# Reviewing an antibody Fv against a Bradyrhizobium DUF6894 protein

A lone histidine sits on the helical part of the binding site, the only one in the target sequence, which comes from a DUF6894 domain-containing protein of Bradyrhizobium. The site also takes in hydrophobic strand residues and acidic loops.

Target sequence: MVRYFFDIRDDTGLYADEEGLEFQTQREAEIEATQTLSGLARDLAAHEDRTDVAIEVRTDAGRVFQAALIFEPPTTKE

Starting antibody Fv: VH: QVQLVQSGAEVKKPGASVKVSCKASGYNITGHTMNWVRQAPGQGLEWMGEIEPANGSTYYDEKFQGRVTMTRDTSISTAYMELSRLRSDDTAVYYCARERYVHFFTLDYWGQGTTVTVSS VL: DIQMTQSPSFLSASVGDRVTITCRASQSIGDYLAWYQQKPEKAPKRLIYKASTLDSGVPSRFSGSGSGTEFTLTISSLQPEDFATYYCQQNYDARLTFGQGTKLEIK

Structure prediction before any mutation:
Amino acid sequence: MVRYFFDIRDDTGLYADEEGLEFQTQREAEIEATQTLSGLARDLAAHEDRTDVAIEVRTDAGRVFQAALIFEPPTTKE
Amino acid sequence: QVQLVQSGAEVKKPGASVKVSCKASGYNITGHTMNWVRQAPGQGLEWMGEIEPANGSTYYDEKFQGRVTMTRDTSISTAYMELSRLRSDDTAVYYCARERYVHFFTLDYWGQGTTVTVSS
Amino acid sequence: DIQMTQSPSFLSASVGDRVTITCRASQSIGDYLAWYQQKPEKAPKRLIYKASTLDSGVPSRFSGSGSGTEFTLTISSLQPEDFATYYCQQNYDARLTFGQGTKLEIK
Repeated sequence: MVRYFFDIRDDTGLYADEEGLEFQTQREAEIEATQTLSGLARDLAAHEDRTDVAIEVRTDAGRVFQAALIFEPPTTKE
Repeated sequence: QVQLVQSGAEVKKPGASVKVSCKASGYNITGHTMNWVRQAPGQGLEWMGEIEPANGSTYYDEKFQGRVTMTRDTSISTAYMELSRLRSDDTAVYYCARERYVHFFTLDYWGQGTTVTVSS
Repeated sequence: DIQMTQSPSFLSASVGDRVTITCRASQSIGDYLAWYQQKPEKAPKRLIYKASTLDSGVPSRFSGSGSGTEFTLTISSLQPEDFATYYCQQNYDARLTFGQGTKLEIK
């Protein structure tokens, strides 16, 4: 019914979703974004990448939701 | 309209290297992870690794660590997979496949495959 | 590694039959499972993602079910064009793994 776009932001920039997905409700799109963020967290761990990442959800009318993974490491000797 | 077009078949001798290209069209490659999967004759699918085209970050299966290098050139929308020190059991069809982050990281589009034959 | 085990490895069935292929994961993967169809000399094609969601353009005779460790792909009324090899694939881990494949022969 409504097309939602799932842009990804990290420290290198914003990667716009040009395809989008259709959902009947915004809650469905929010669940999708949360699941995508969970998958990105697993991927970052596999790449040993400690980058903050956000999913910015929008429609043609504008942004409607945002979720982010924030990595704040403790003091380390690396 | 998403399309992945791979380079042509290769015949190599043991000990050589091969570099397969995968040109993407119909989407911005920086927004999707590119995967490489191979299939030996009569065998199943074997995941080799992935590259994030935006930053060039790679993650390889342990089996290929030290022999595989995945790269990309975003200016021409092309991903590459290079496999070195080829053996006869590296004879396979090599596929690139796009991973869509949205909707559960599955491989939604595949290239046509590149046959690599390693023989003396 | 998350191991994916398919059964059966080979299946022979008649047009119109109901066919079921099973995939079992070595650990819980939630619903992070996809099914692919591969016809001879062709690239695999995604049929199902999120265990049960049909990809666009996939005939409704295909369905998927399951969560956790056990998953099924069902073809409700087998057609001649369904002759292919079918693979499950988990994407719970960044290291993707496939089942060994199920070759479906139409007889």

Every structure here is modelled, and every binding outcome is predicted from such a model rather than measured. Numbering runs sequentially along each chain, without an antibody numbering scheme.

## Mutant 1

Heavy-chain Phe105 to Leu with light-chain Tyr32 to Ser leaves predicted affinity about level with the starting design, which remains the working design. Phe105, in CDR-H3, lies against target Thr36, Gly39 and Leu40, and Tyr32, in CDR-L1, against target Arg42. Neither replacement holds a steady contact, so the contacts alone do not explain the unchanged result.

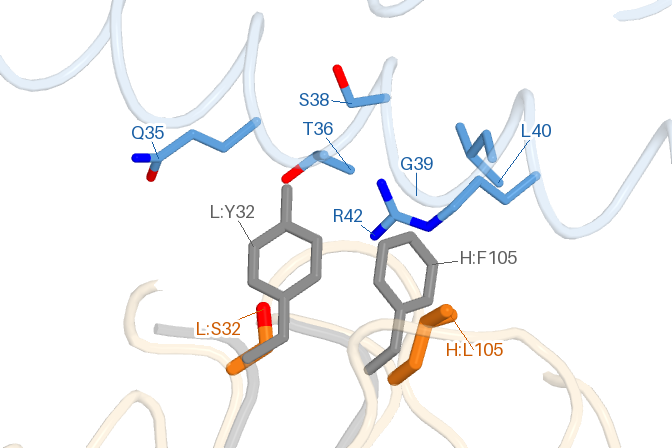
Heavy-chain Phe105 to Leu and light-chain Tyr32 to Ser, old side chains gray and new orange, with target Thr36, Gly39, Leu40 and Arg42 in blue. Here and below, any dashes link polar atoms that lie close in one sampled model; the text counts only contacts that most of the models share.

## Mutant 2

With heavy-chain Tyr59 to Leu and His103 to Gln, predicted affinity rises. Leu59, in CDR-H2, keeps the packing against target Ala46 and His47, and Gln103, in CDR-H3, stays against target Leu21. Heavy-chain Ser57 gains packing on His47. A smaller residue at 59 may let the loop settle around the histidine, but neither edit can be credited alone. Both enter the working design.

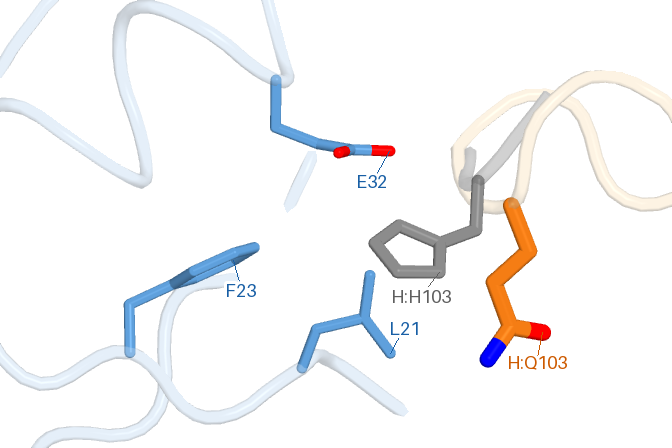
Heavy-chain His103 to Gln beside target Leu21, Phe23 and Glu32.

## Mutant 3

Heavy-chain Gly31 to Ile and Ser57 to Leu make little difference to predicted affinity and are not kept. Ile31, in CDR-H1, turns a glancing contact with target Tyr15 into packing, although heavy-chain Thr30 loses that ring. Leu57 gives up serine's hydrogen bond and packing with target His47 and only grazes target Asp49. Gains and losses may cancel.

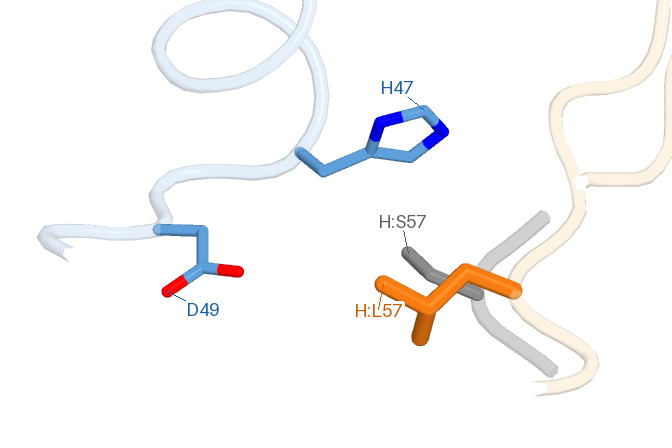
Heavy-chain Ser57 to Leu near target His47 and Asp49.

## Mutant 4

The mutant carrying heavy-chain Glu52 to Trp and Thr58 to His, both in CDR-H2, is expected to be a weaker binder and is set aside. Trp52 removes a negative charge near target Asp49, but rests on target Leu44 instead of His47. Position 58 only brushes His47 either way. Leaving the histidine may cost more than the charge relief returns, though the edits are not separated.

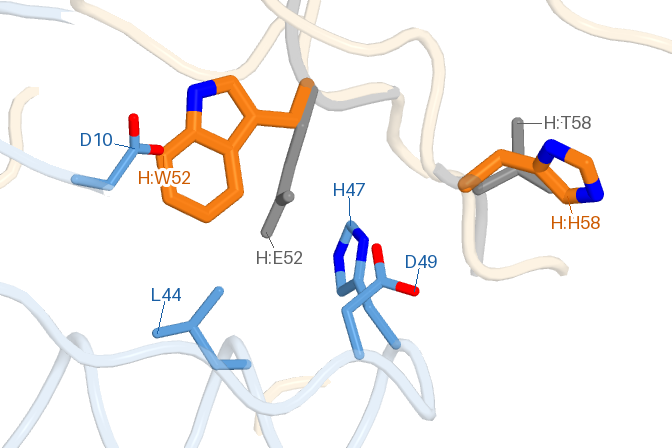
Heavy-chain Glu52 to Trp and Thr58 to His with target Leu44, His47 and Asp49.

## Mutant 5

Heavy-chain Tyr101 to Phe holds predicted affinity steady. Either ring at this CDR-H3 position nestles against target Ile8 and Leu40, suggesting that this hydrophobic patch has little use for the hydroxyl. The working design keeps Tyr101.

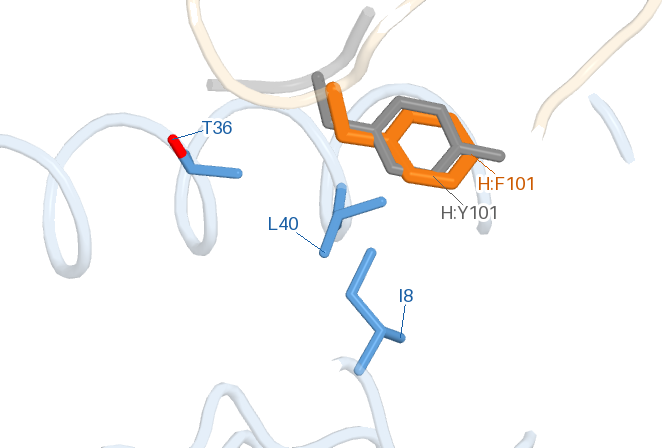
Heavy-chain Tyr101 to Phe among target Ile8, Thr36 and Leu40.

## Mutant 6

After light-chain Asn91 to Tyr, in CDR-L3, predicted affinity falls, and the edit is dropped. The backbone hydrogen bond from position 91 to target Arg42 disappears, and the ring finds no lasting partner. Heavy-chain Phe105 also loses target Thr36, and heavy-chain Ser57 its packing on target His47. The added bulk plausibly disturbs neighbouring loops.

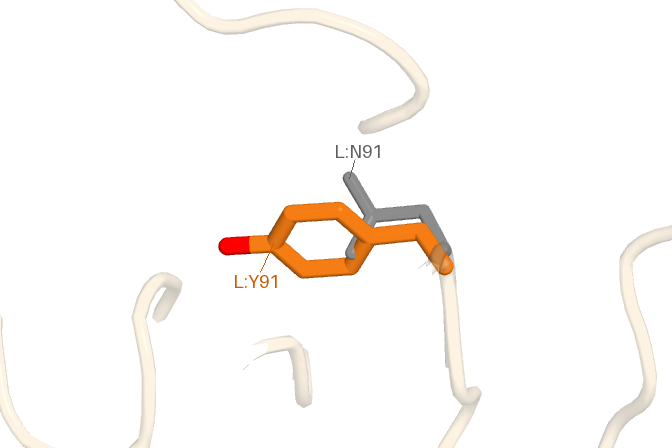
Light-chain Asn91 to Tyr, with no target residue near enough to draw.

## Mutant 7

Heavy-chain Arg100 to Trp is expected to give a far weaker binder. From CDR-H3, the arginine forms salt bridges with target Asp17 and Glu19 and a hydrogen bond to the backbone of target Gly20. With tryptophan, the complex cannot be modelled reliably. A neutral ring probably cannot satisfy this acidic loop, and Arg100 stays.

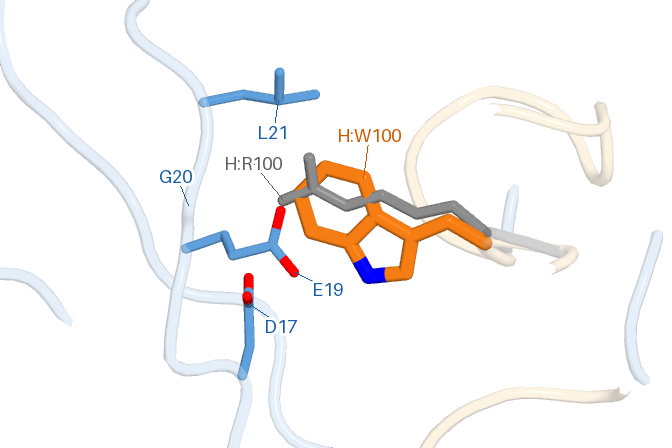
Heavy-chain Arg100 to Trp with target Asp17, Glu19, Gly20 and Leu21.

## Mutant 8

Pairing heavy-chain Ser57 to Val with light-chain Asn91 to Leu lowers predicted affinity, so neither is carried forward. Val57 still touches target His47 but has no hydroxyl to bond with it, and heavy-chain Glu50 loses its own hydrogen bond there. Leu91 retains the backbone bond to target Arg42. Either the lost polar contacts or the hydrophobic bulk at 91 could be responsible.

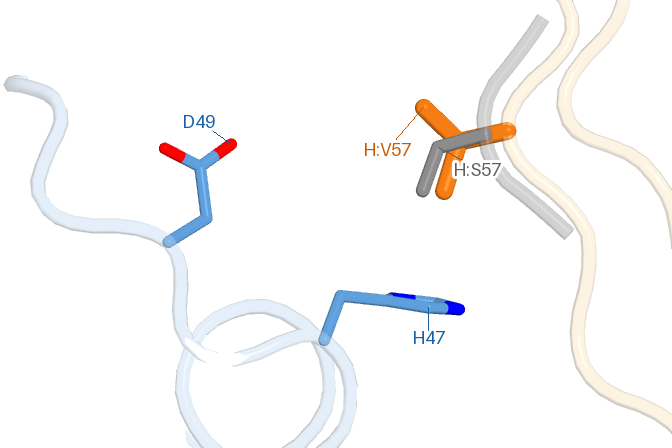
Heavy-chain Ser57 to Val near target His47 and Asp49.

## Mutant 9

Light-chain Asp93 to Tyr, in CDR-L3, is expected to bind about as well as the working design and is not adopted. Aspartate only skims target Arg42, and tyrosine makes no consistent contact, so this position appears peripheral.

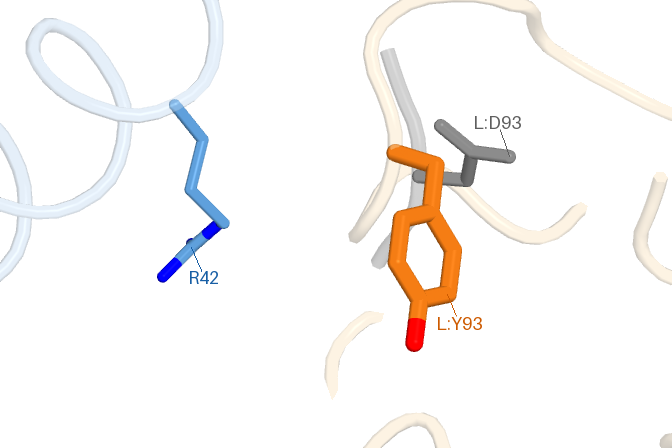
Light-chain Asp93 to Tyr beside target Arg42.

## Mutant 10

Light-chain Asn91 to Ser is expected to make a stronger binder and joins the working design. Position 91 loses its backbone bond to target Arg42 in this model, but light-chain Tyr32 gains hydrogen bonds to Arg42 and the backbone of target Gln35. Heavy-chain Val102 shifts from target Glu32 to Thr36. The benefit looks indirect: a small side chain may give its neighbours room to adjust.

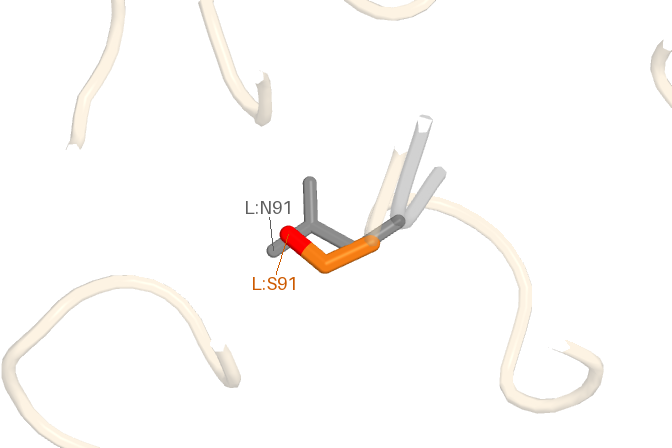
Light-chain Asn91 to Ser, with no target residue near enough to draw.

## Mutant 11

With heavy-chain Leu59 to Ile and Arg100 to Asn, predicted affinity falls sharply, and both are discarded. Ile59 preserves the packing on target Ala46 and His47. Short, neutral Asn100 scarcely reaches target Glu19 and loses the salt bridges and the bond to target Gly20. Given mutant 7, removing the arginine is the likelier cause.

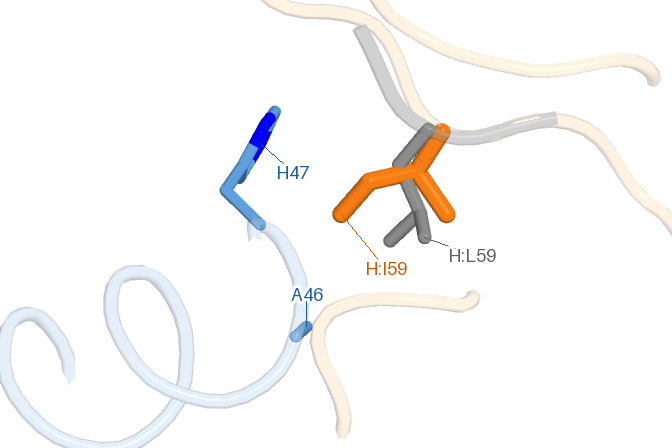
Heavy-chain Leu59 to Ile against target Ala46 and His47.

## Mutant 12

Heavy-chain Tyr101 to Phe, now alongside light-chain Ser91, again leaves predicted affinity essentially unchanged. Contact with target Ile8 and Leu40 persists, supporting the view that the hydroxyl is dispensable. The working design stays as it is.

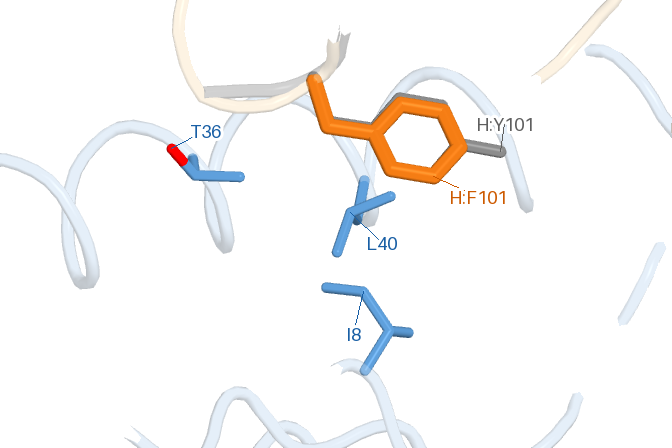
Heavy-chain Tyr101 to Phe with target Ile8, Thr36 and Leu40.

## Mutant 13

Light-chain Tyr32 to Lys raises predicted affinity and is kept. The tyrosine's hydrogen bonds to target Gln35 and Arg42 vanish, and lysine merely brushes Gln35. Meanwhile, target Glu32 gains packing from heavy-chain Val102 and a hydrogen bond from the backbone of heavy-chain Gln103. Removing the ring may let CDR-H3 reseat, and a positive charge may suit this acidic target, although Lys32 forms no salt bridge itself.

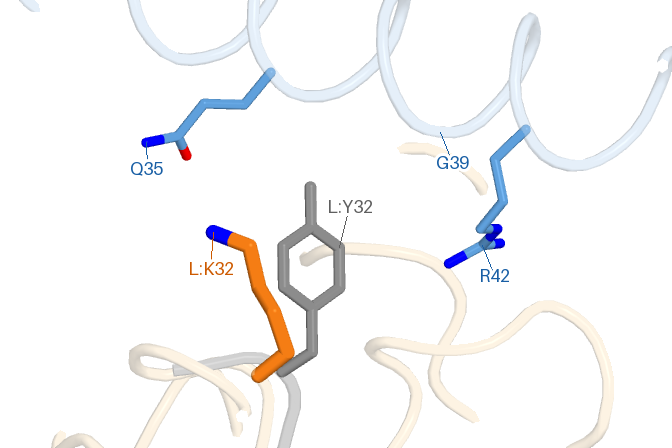
Light-chain Tyr32 to Lys near target Gln35, Gly39 and Arg42.

## Mutant 14

Heavy-chain Phe105 to Leu, this time alone, brings a steep fall in predicted affinity and is rejected. The flat ring covers target Thr36, Gly39 and Leu40, where glycine leaves the helix surface open, and leucine fails to hold that patch. Hydrogen bonds to target Gln35, Arg42 and Asp49 also go. In mutant 1, replacing light-chain Tyr32 may have offset the cost, though the backgrounds differ too.

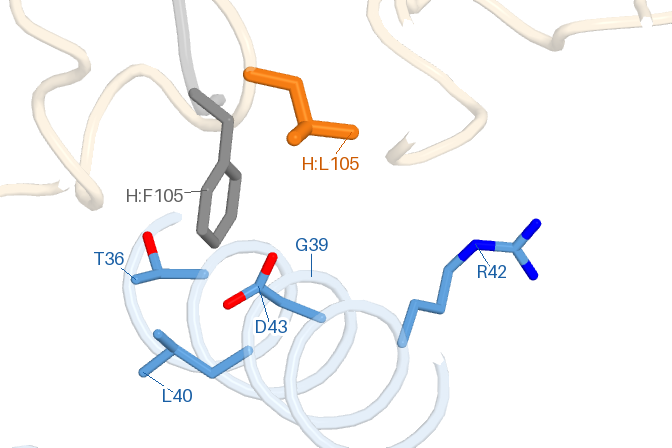
Heavy-chain Phe105 to Leu with target Thr36, Gly39, Leu40, Arg42 and Asp43.

## Mutant 15

Combining heavy-chain Ser57 to Gln and light-chain Ser91 to Gln is expected to yield a much weaker binder, so both serines stay. In the working design, Ser57 hydrogen-bonds to target His47 and Asp49, and the Ser91 backbone now bonds to target Arg42. The mutant has no trustworthy modelled placement. Crowding at 91 would fit the earlier mutants, but the edits cannot be disentangled.

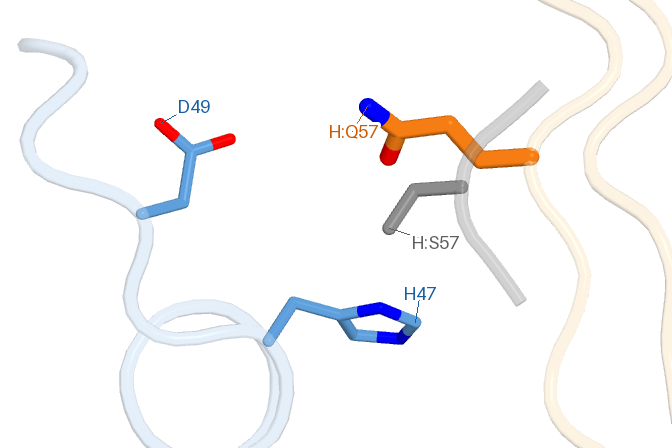
Heavy-chain Ser57 to Gln with target His47 and Asp49.

## Mutant 16

Heavy-chain Ser57 to Tyr produces no appreciable change in predicted affinity and is not retained. Tyrosine lies against target His47 and Asp49 and keeps a hydrogen bond to Asp49, while heavy-chain Glu50 and Glu52 lose contact with His47. The ring's packing may compensate for what it displaces.

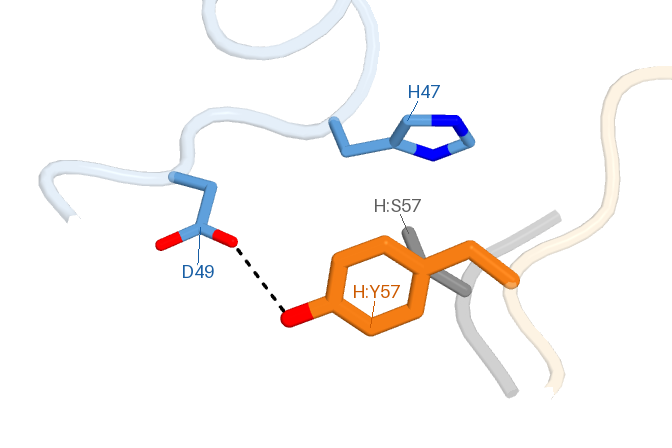
Heavy-chain Ser57 to Tyr beside target His47 and Asp49.

## The final design

The best design is mutant 13, which carries heavy-chain Tyr59 to Leu and His103 to Gln with light-chain Asn91 to Ser and Tyr32 to Lys. It is expected to be a far stronger binder than the start, and its interface is modelled with confidence.

Final sequence: VH: QVQLVQSGAEVKKPGASVKVSCKASGYNITGHTMNWVRQAPGQGLEWMGEIEPANGSTLYDEKFQGRVTMTRDTSISTAYMELSRLRSDDTAVYYCARERYVQFFTLDYWGQGTTVTVSS VL: DIQMTQSPSFLSASVGDRVTITCRASQSIGDKLAWYQQKPEKAPKRLIYKASTLDSGVPSRFSGSGSGTEFTLTISSLQPEDFATYYCQQSYDARLTFGQGTKLEIK

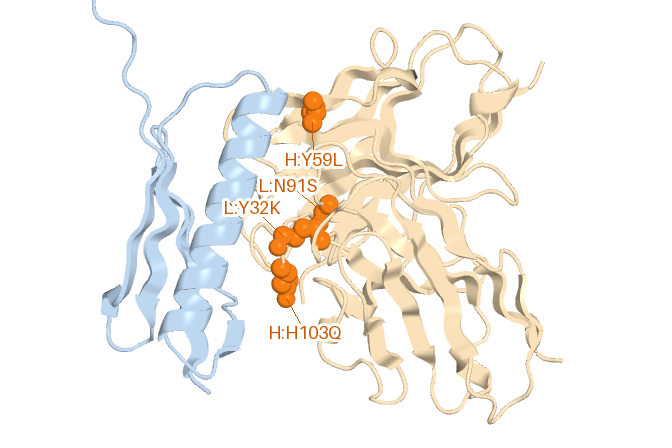
The final complex, target pale blue and binder pale orange, with side chains that differ from the start as orange spheres.

## What this target wants

The predictions favor an interface anchored by heavy-chain CDR-H3: arginine at 100 for target Asp17 and Glu19, phenylalanine at 105 over the helix at target Gly39, and either tyrosine or phenylalanine at 101 for target Ile8 and Leu40. Heavy-chain Leu59 and Gln103 are favored as a pair. Beside target His47, heavy-chain Ser57 supplies hydrogen bonds, and tyrosine is tolerated there without gain.

On the light chain, the predictions favor a small serine at 91 and lysine over tyrosine at 32, both apparently acting through their surroundings. They argue against neutral replacements for heavy-chain Arg100, leucine at heavy-chain 105, larger side chains at light-chain 91, and the pairing of heavy-chain Trp52 with His58.